# Substitutions in a helical minibinder against a Segatella HEPN domain-containing protein

The starting design is a 91-residue minibinder that lays two helices along a largely helical face of its target, a HEPN domain-containing protein from Segatella. The target sequence may represent just one domain.

Target: MKNGYVETAANRLYYAAYYAVSALLISYKYEASTHNGVIQMFGKVFLRNNIIDKKYGKTFNQLFSLRLTGDYEDRHILDMETEVLPLVEPAKELIDLVSEMAKKQLKELTL

Starting design: SSEIEEILKELEEFEKDIEKALDDIKEAFSELRKLIKELEKRYSEEMSEEEYVEEVADALQMMELLQEIRRILKELLEEFREIKEELERRR

Structure prediction before any mutation:
Amino acid sequence: MKNGYVETAANRLYYAAYYAVSALLISYKYEASTHNGVIQMFGKVFLRNNIIDKKYGKTFNQLFSLRLTGDYEDRHILDMETEVLPLVEPAKELIDLVSEMAKKQLKELTL
Amino acid sequence: SSEIEEILKELEEFEKDIEKALDDIKEAFSELRKLIKELEKRYSEEMSEEEYVEEVADALQMMELLQEIRRILKELLEEFREIKEELERRR
Repeated sequence: MKNGYVETAANRLYYAAYYAVSALLISYKYEASTHNGVIQMFGKVFLRNNIIDKKYGKTFNQLFSLRLTGDYEDRHILDMETEVLPLVEPAKELIDLVSEMAKKQLKELTL
Repeated sequence: SSEIEEILKELEEFEKDIEKALDDIKEAFSELRKLIKELEKRYSEEMSEEEYVEEVADALQMMELLQEIRRILKELLEEFREIKEELERRR
């Protein structure tokens, strides 16, 4: 019962980051239609070129891993205090950075 | 331009998804409030004070976590709406 709410929290936190990163990619006219594709394109365009600090890539990967809650044999029960709560502030920092970058990029779109 | 229209379409889909996520959180709040009321009934009948305090504290912590995530999603939703309004002025 309580485990379902922790998984919901982790899932929604990941999706907030996912939509923010997706908006950044769209603002630079990149397309990625899968969760893994978004992660790979974010790394290729922004992390590899040092446009965004690699720590934000780590945050995004950690959030993605939380979204993959059970495994094929045993369910991993997410712990709120050790696995989800510590990611809330890093996720907010990531989201704020990339959404602001997307907003700036779209303001310079003149077509 | 077709580029602006495509971006607007994607942002609209993101907004819809975020609104659905916010609805899910609202439902989780309602269920957690019901859980706390159920714990009060069990405490008077079948639960030790230590068990009751711990379970209520856990539920309240979960509500606090969900509230933080709700706030993040609401802020992101507002950013997307601002971007859409800017792009609509440029169409």

Every structure and effect on binding described here is computed, not measured.

On binder helix 1, I7 and F14 lie against target I26, with F14 also covering Y19, S22 and A23. Farther along, binder D24 forms a salt bridge with target R12. Helix 2 sets binder L65, I69, L73 and L76 along target A9, L13, A16 and A20, and ends with binder R90 hydrogen-bonded to the target backbone. Each candidate is made from, and compared with, the baseline: the best design so far.

## L65Q

What happens when glutamine replaces a leucine in helix 2?

Computed binding goes down sharply, and the candidate cannot be placed reliably on the target. Binder L65 rests against target A9, M80 and V84, all nonpolar. A glutamine amide would probably give up water there without finding hydrogen-bond partners, so leucine stays.

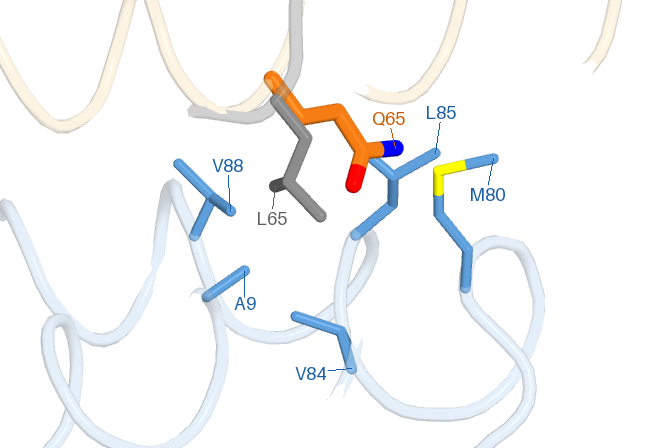
L65Q is overlaid on the baseline pose near target A9, M80 and V84, with the old side chain gray, the new one orange and target residues blue. Dashes in these pictures mark polar contacts in a single prediction; the description keeps to bonds found in a majority of the models.

## D17E/E31Y/I69M

How does the design respond to these three larger side chains?

They are predicted to impair binding severely and are dropped. In the baseline, binder D17 hydrogen-bonds to target Y19, E31 lies against target Y5, and I69 meets target A9, R12 and L13. Extra length could disturb any of these, but with no dependable pose the cause remains open.

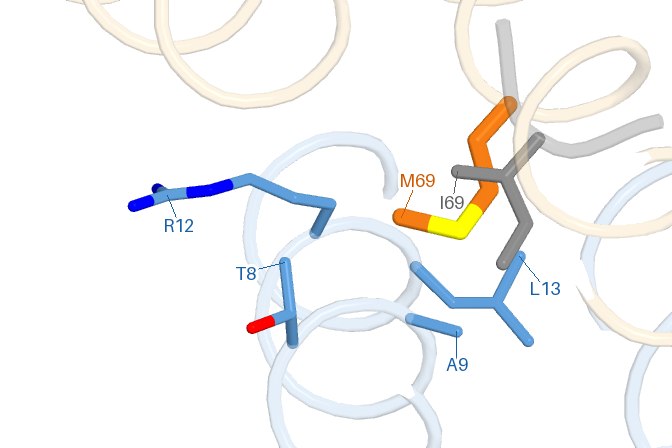
I69M is shown with target T8, A9, R12 and L13.

## I69V

What does removing one carbon at position 69 do?

This candidate outperforms in silico and becomes the baseline. Valine keeps isoleucine's contacts with target A9, R12 and L13. Elsewhere, binder A21 reaches target R12, and binder M62 trades target V6 for K2. The smaller branched side chain may let the helices settle more comfortably.

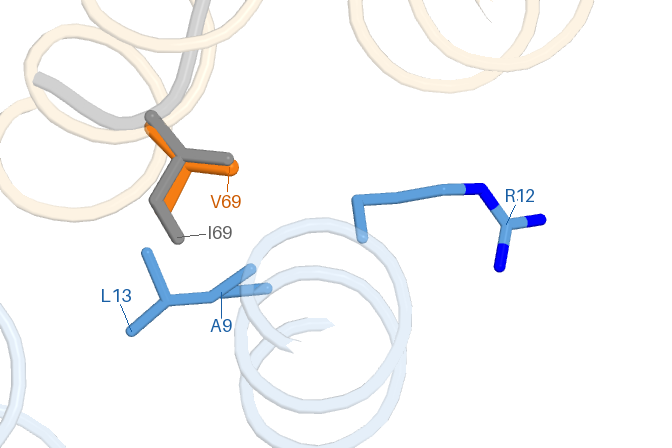
I69V is shown beside target A9, R12 and L13.

## V69A

And if the same side chain is trimmed to alanine?

The design is predicted to bind far more weakly, and its placement becomes uncertain. A lone methyl probably cannot fill the space against target A9, R12 and L13. Valine is kept, as this site seems to need some nonpolar bulk.

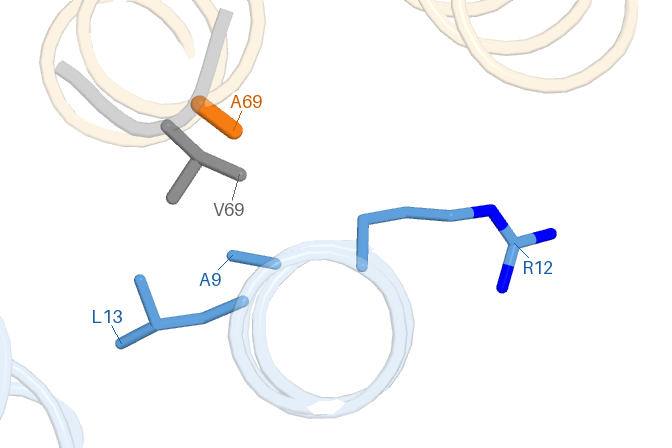
V69A is overlaid on the baseline pose at target A9, R12 and L13.

## I4D/E55Q/L87W

What follows from changing the outer ends of both helices?

Computed binding falls steeply, so the baseline stands. No reliable complex emerges. Binder I4 had met target L111, E55 had paired with target K2, and L87 had grazed target L106. A charge beside leucine, a lost salt bridge or a crowding tryptophan could each contribute.

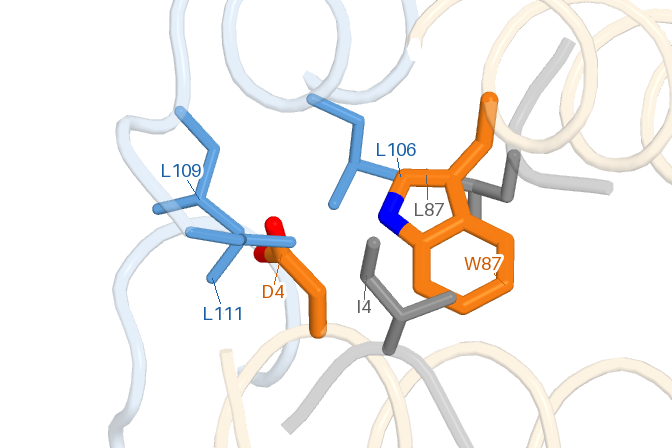
I4D and L87W are overlaid on the baseline pose near target L106, L109 and L111.

## I7M/F14L/L87A

How do three exchanges among nonpolar residues fare?

Together they are predicted to improve binding, and all are carried forward. Binder M7 keeps target I26 and L106 and adds S27 and K29. Binder L14 retains target Y19 and S22, while neighbouring L11 takes up target A23 and I26, which the phenylalanine had covered. Binder A87 only brushes target L106.

Closer nonpolar packing may outweigh the loss of the D17 hydrogen bond to target Y19 and the E55 salt bridge to target K2, though no single substitution can be credited.

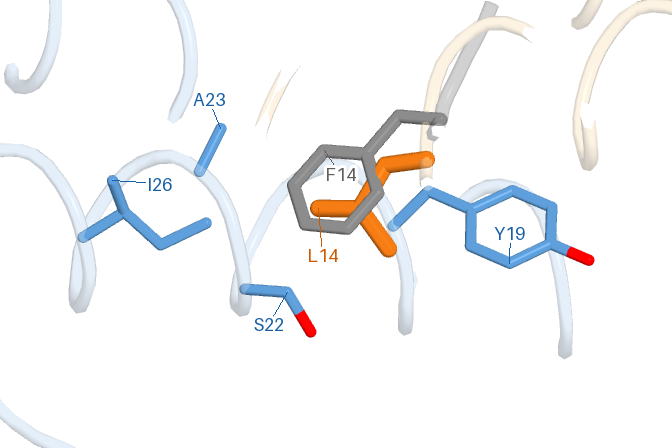
F14L is shown with target Y19, S22, A23 and I26.

## D17G/L65Y/V69T/I83V

What comes of a glycine in helix 1 and three changes along helix 2?

The candidate underperforms badly in silico and is set aside without a trustworthy pose. Binder Y65 would bring a bulky ring and hydroxyl to target A9, M80, V84 and L85, while T69 would put another hydroxyl near target L13. Both look unsuited to nonpolar surroundings. The shrinking of binder 17 and 83, beside target Y19 and K103 respectively, cannot be judged separately.

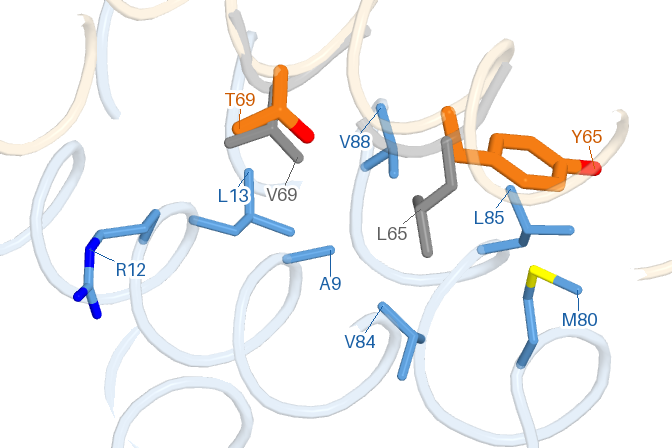
L65Y and V69T are overlaid on the baseline pose among target A9, R12, L13, M80 and V84.

## D17W/D24E/L76V/F80Y

How does this set of changes in size affect the design?

It is predicted to impair binding greatly, leaving no well-defined complex, and is not kept. Binder D17, L76 and F80 all border target Y19, with L76 also covering A16 and A20, and F80 covering A23. Reshaping them together may spoil the fit. D24E keeps the charge but could shift the salt bridge to target R12.

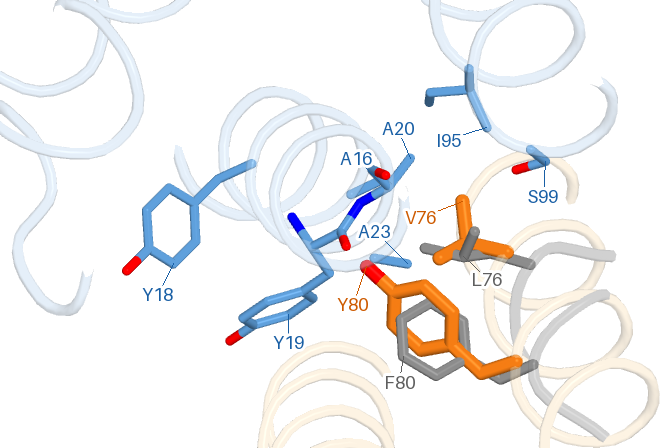
F80Y and L76V are overlaid on the baseline pose near target A16, Y19, A20 and A23.

## L11H/L66W/L76M/R90M

What happens when three leucines and an arginine are replaced?

Computed binding drops a long way, and the baseline is unchanged. With the pose uncertain, only the old contacts offer clues. Histidine would add polarity against target A23 and I26, tryptophan might crowd target A9, and M76 would have to refit target A16, Y19 and A20. Binder M90 cannot make arginine's side-chain hydrogen bond to the backbone of target L109.

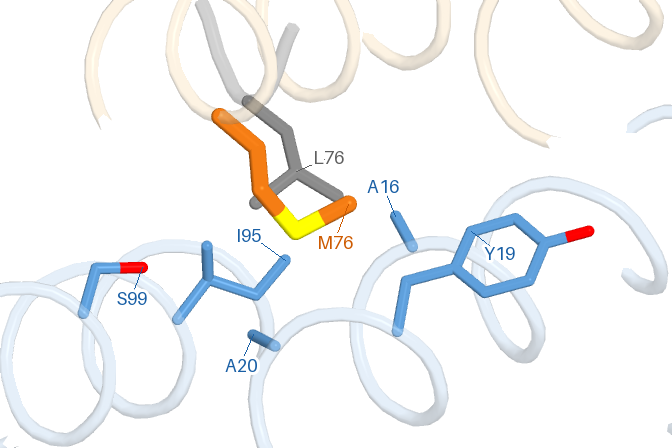
L76M is shown with target A16, Y19 and A20.

## D24V/L35P/R90K

What is the effect of introducing valine, proline and lysine?

This candidate is predicted to bind much more weakly and is discarded. Binder V24 still touches target R12 but cannot form the salt bridge. Binder K90 loses the backbone hydrogen bond to target L109 and only skims K107, T110 and L111. Position 35 has no steady target contact before or after, though proline could distort helix 1.

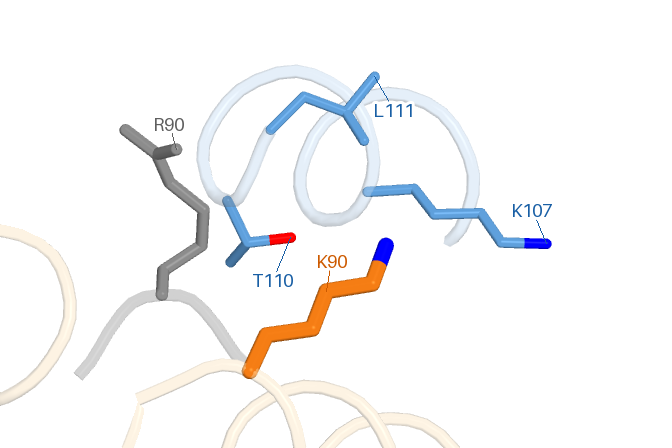
R90K is shown near target K107, T110 and L111, with the old binder overlaid on the new pose.

## D17G/I25V/D58E/E68M

How do two smaller side chains combine with two longer ones?

Computed binding goes up, and all four substitutions enter the baseline. Binder E68 had sat near target E89, a like charge, whereas M68 lies against nonpolar target L85 and V88. Binder E58 reaches a salt bridge with target K2, and E55 regains its own, along with a backbone hydrogen bond. V25 keeps its contact with target R12, while G17 hardly meets target Y19.

Relieved repulsion and new pairing are plausible reasons, though neither is isolated. D17G also appears in an earlier, much weaker candidate, so a group's outcome says little about each member.

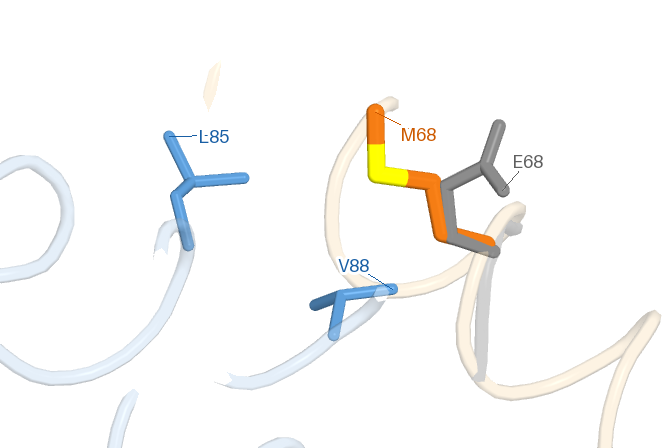
E68M is shown beside target L85 and V88.

## A28S/L39Y/R70Q

What do two hydroxyl groups and one less positive charge change?

Computed binding stays about level, and the baseline is retained. Binder S28 rests against target Y5 as alanine did, and position 70 still has no lasting target contact. Binder Y39 gains a hydrogen bond to target K2, so an added bond need not bring a net gain.

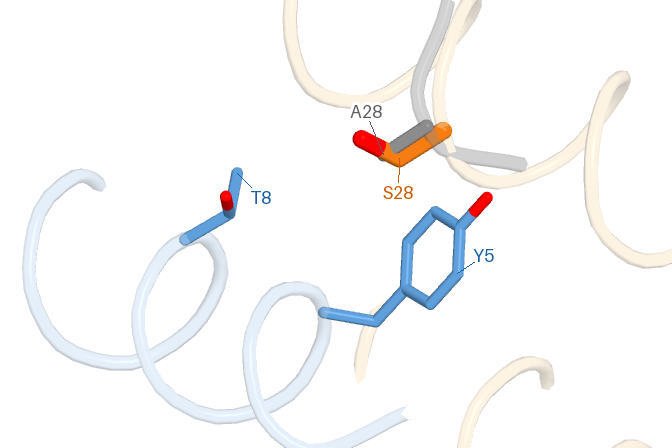
A28S is shown with target Y5 and T8.

## M7N/G17L/A28V/E55D

How does the design fare with three changes in helix 1 and a shorter acid in helix 2?

It underperforms by a wide margin in silico, so none is kept. Binder N7 loses target K29 and puts an amide against nonpolar I26 and L106. Binder D55 loses both the salt bridge and the backbone hydrogen bond to target K2, probably through shorter reach. L17 contacts target Y19 and V28 stays on target Y5, but binder E31 loses its hydrogen bond to that tyrosine.

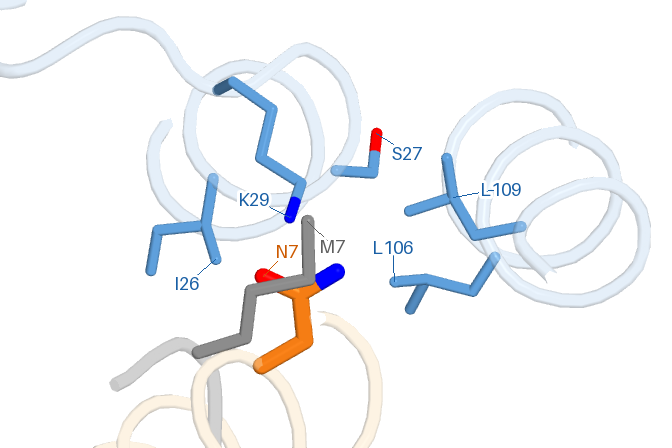
M7N is shown among target I26, S27, K29 and L106.

## M7R/L11A/R90H

What results from changing both ends of the binder chain?

A large loss in predicted binding follows, with no credible pose, and the baseline holds. Binder R7 would place a positive charge near target K29 and nonpolar I26. A11 would probably uncover target A23 and I26, and H90 may be too short for arginine's hydrogen bonds to the backbone of target L106 and K107.

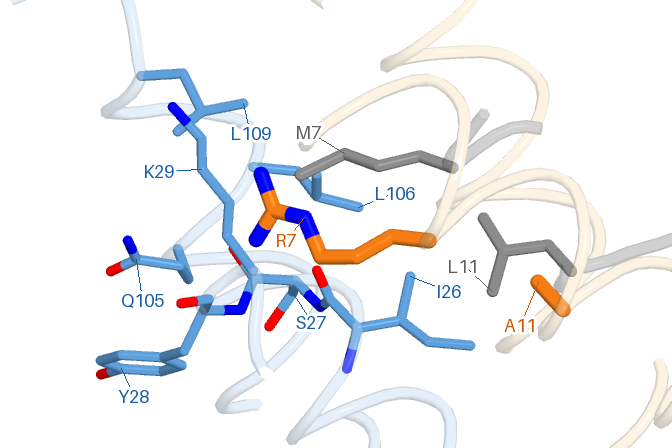
M7R and L11A are overlaid on the baseline pose near target I26, K29 and L106.

## I4M/V69Q/E79T/I83F

What happens with a methionine in helix 1 and three new side chains in helix 2?

The set is predicted to impair binding and is not adopted. Binder F83 spreads from target K103 onto A23, S99, A102 and L106. Binder Q69 hydrogen-bonds to target R12 and the A9 backbone but leaves L13, while M4 has no steady partner. Binder T79 loses the salt bridge to target K103, and D24 loses its bridge to target R12. These losses may outweigh the new contacts.

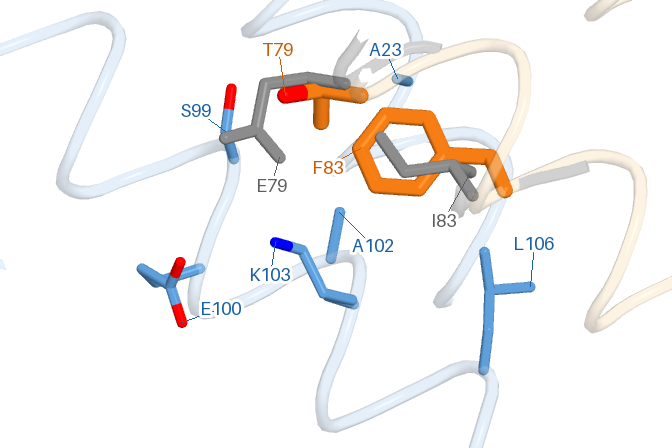
I83F and E79T are shown with target A23, S99, K103 and L106.

## E3Q/A21E/E55L/E75K

What does redistributing the binder's charges do?

Computed binding goes down, and the baseline remains. Binder E21 gains a salt bridge with target R12, and K75 pairs with target D96, though it now sits near the like-charged K92. Binder Q3 has a hydrogen bond in place of the salt bridge to target K29. Binder L55 leaves target K2, and E58 loses its bridge there too. The new pairs apparently do not compensate.

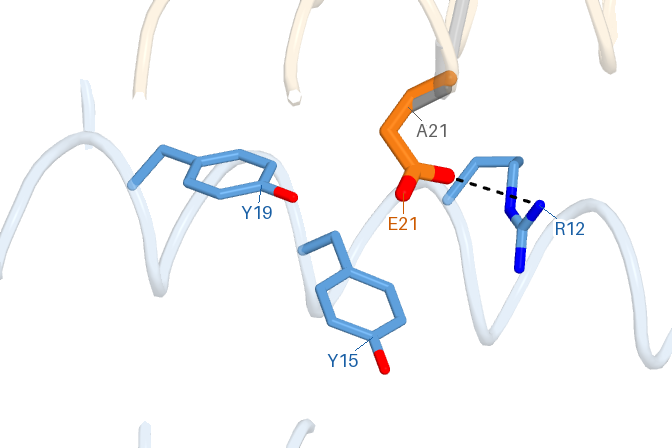
A21E is shown with target R12, Y15 and Y19.

## A21Y/L65N/E79Q/R90I

How do a tyrosine, two amides and an isoleucine fare together?

The candidate is predicted to bind far more weakly and is not kept. Binder N65 loses target A9 and V84, echoing the difficulty with glutamine here. Q79 exchanges the salt bridge to target K103 for a hydrogen bond to D96, and I90 gives up the hydrogen bonds to the target backbone. Binder Y21 spreads over target T8, A9 and R12, perhaps displacing binder V25, which loses R12.

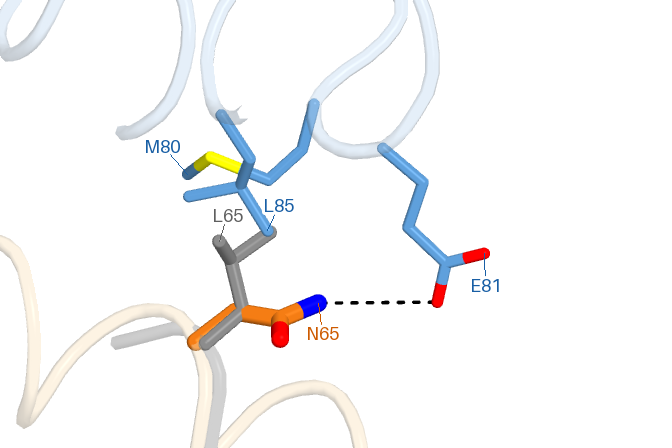
L65N is shown near target M80, E81 and L85, with the old binder overlaid on the new pose.

## The resulting design

The best design carries I7M/F14L/D17G/I25V/D58E/E68M/I69V/L87A. It is predicted to bind far more tightly than the start, with a confidently modelled interface.

Final design: SSEIEEMLKELEELEKGIEKALDDVKEAFSELRKLIKELEKRYSEEMSEEEYVEEVAEALQMMELLQMVRRILKELLEEFREIKEEAERRR

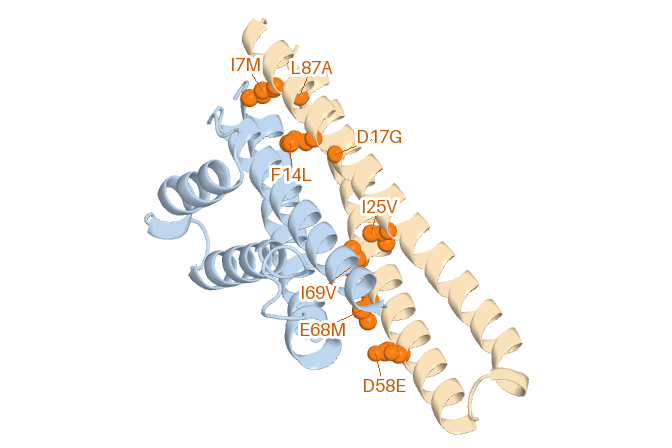
The final complex has the target in pale blue, the binder in pale orange and side chains that differ from the start as orange spheres.

## What this target wants from a binder

The predictions favor a nonpolar strip of well-matched sizes on helix 2. The clearest evidence comes from single substitutions: binder 65 prefers leucine to glutamine against target A9, M80 and V84, and binder 69 prefers valine to isoleucine, and by far to alanine, against target A9, R12 and L13.

The remaining preferences rest on grouped substitutions and modelled contacts, so they are less certain. They favor binder M68 at target L85 and V88, binder L76 and F80 along target A16, Y19, A20 and A23, and flexible nonpolar M7, L11 and L14 around target I26.

Around this core, the predictions favor acids facing the target's basic residues: binder E3 at K29, D24 at R12, E55 and E58 at K2, E75 at K92, and E79 and E82 at K103. Arginine at binder 90 supplies hydrogen bonds to the target backbone near L106 and K107.

They disfavor polar or bulky groups in the nonpolar strip, an acid at binder 68 beside target E89, and giving up established salt bridges for new contacts elsewhere.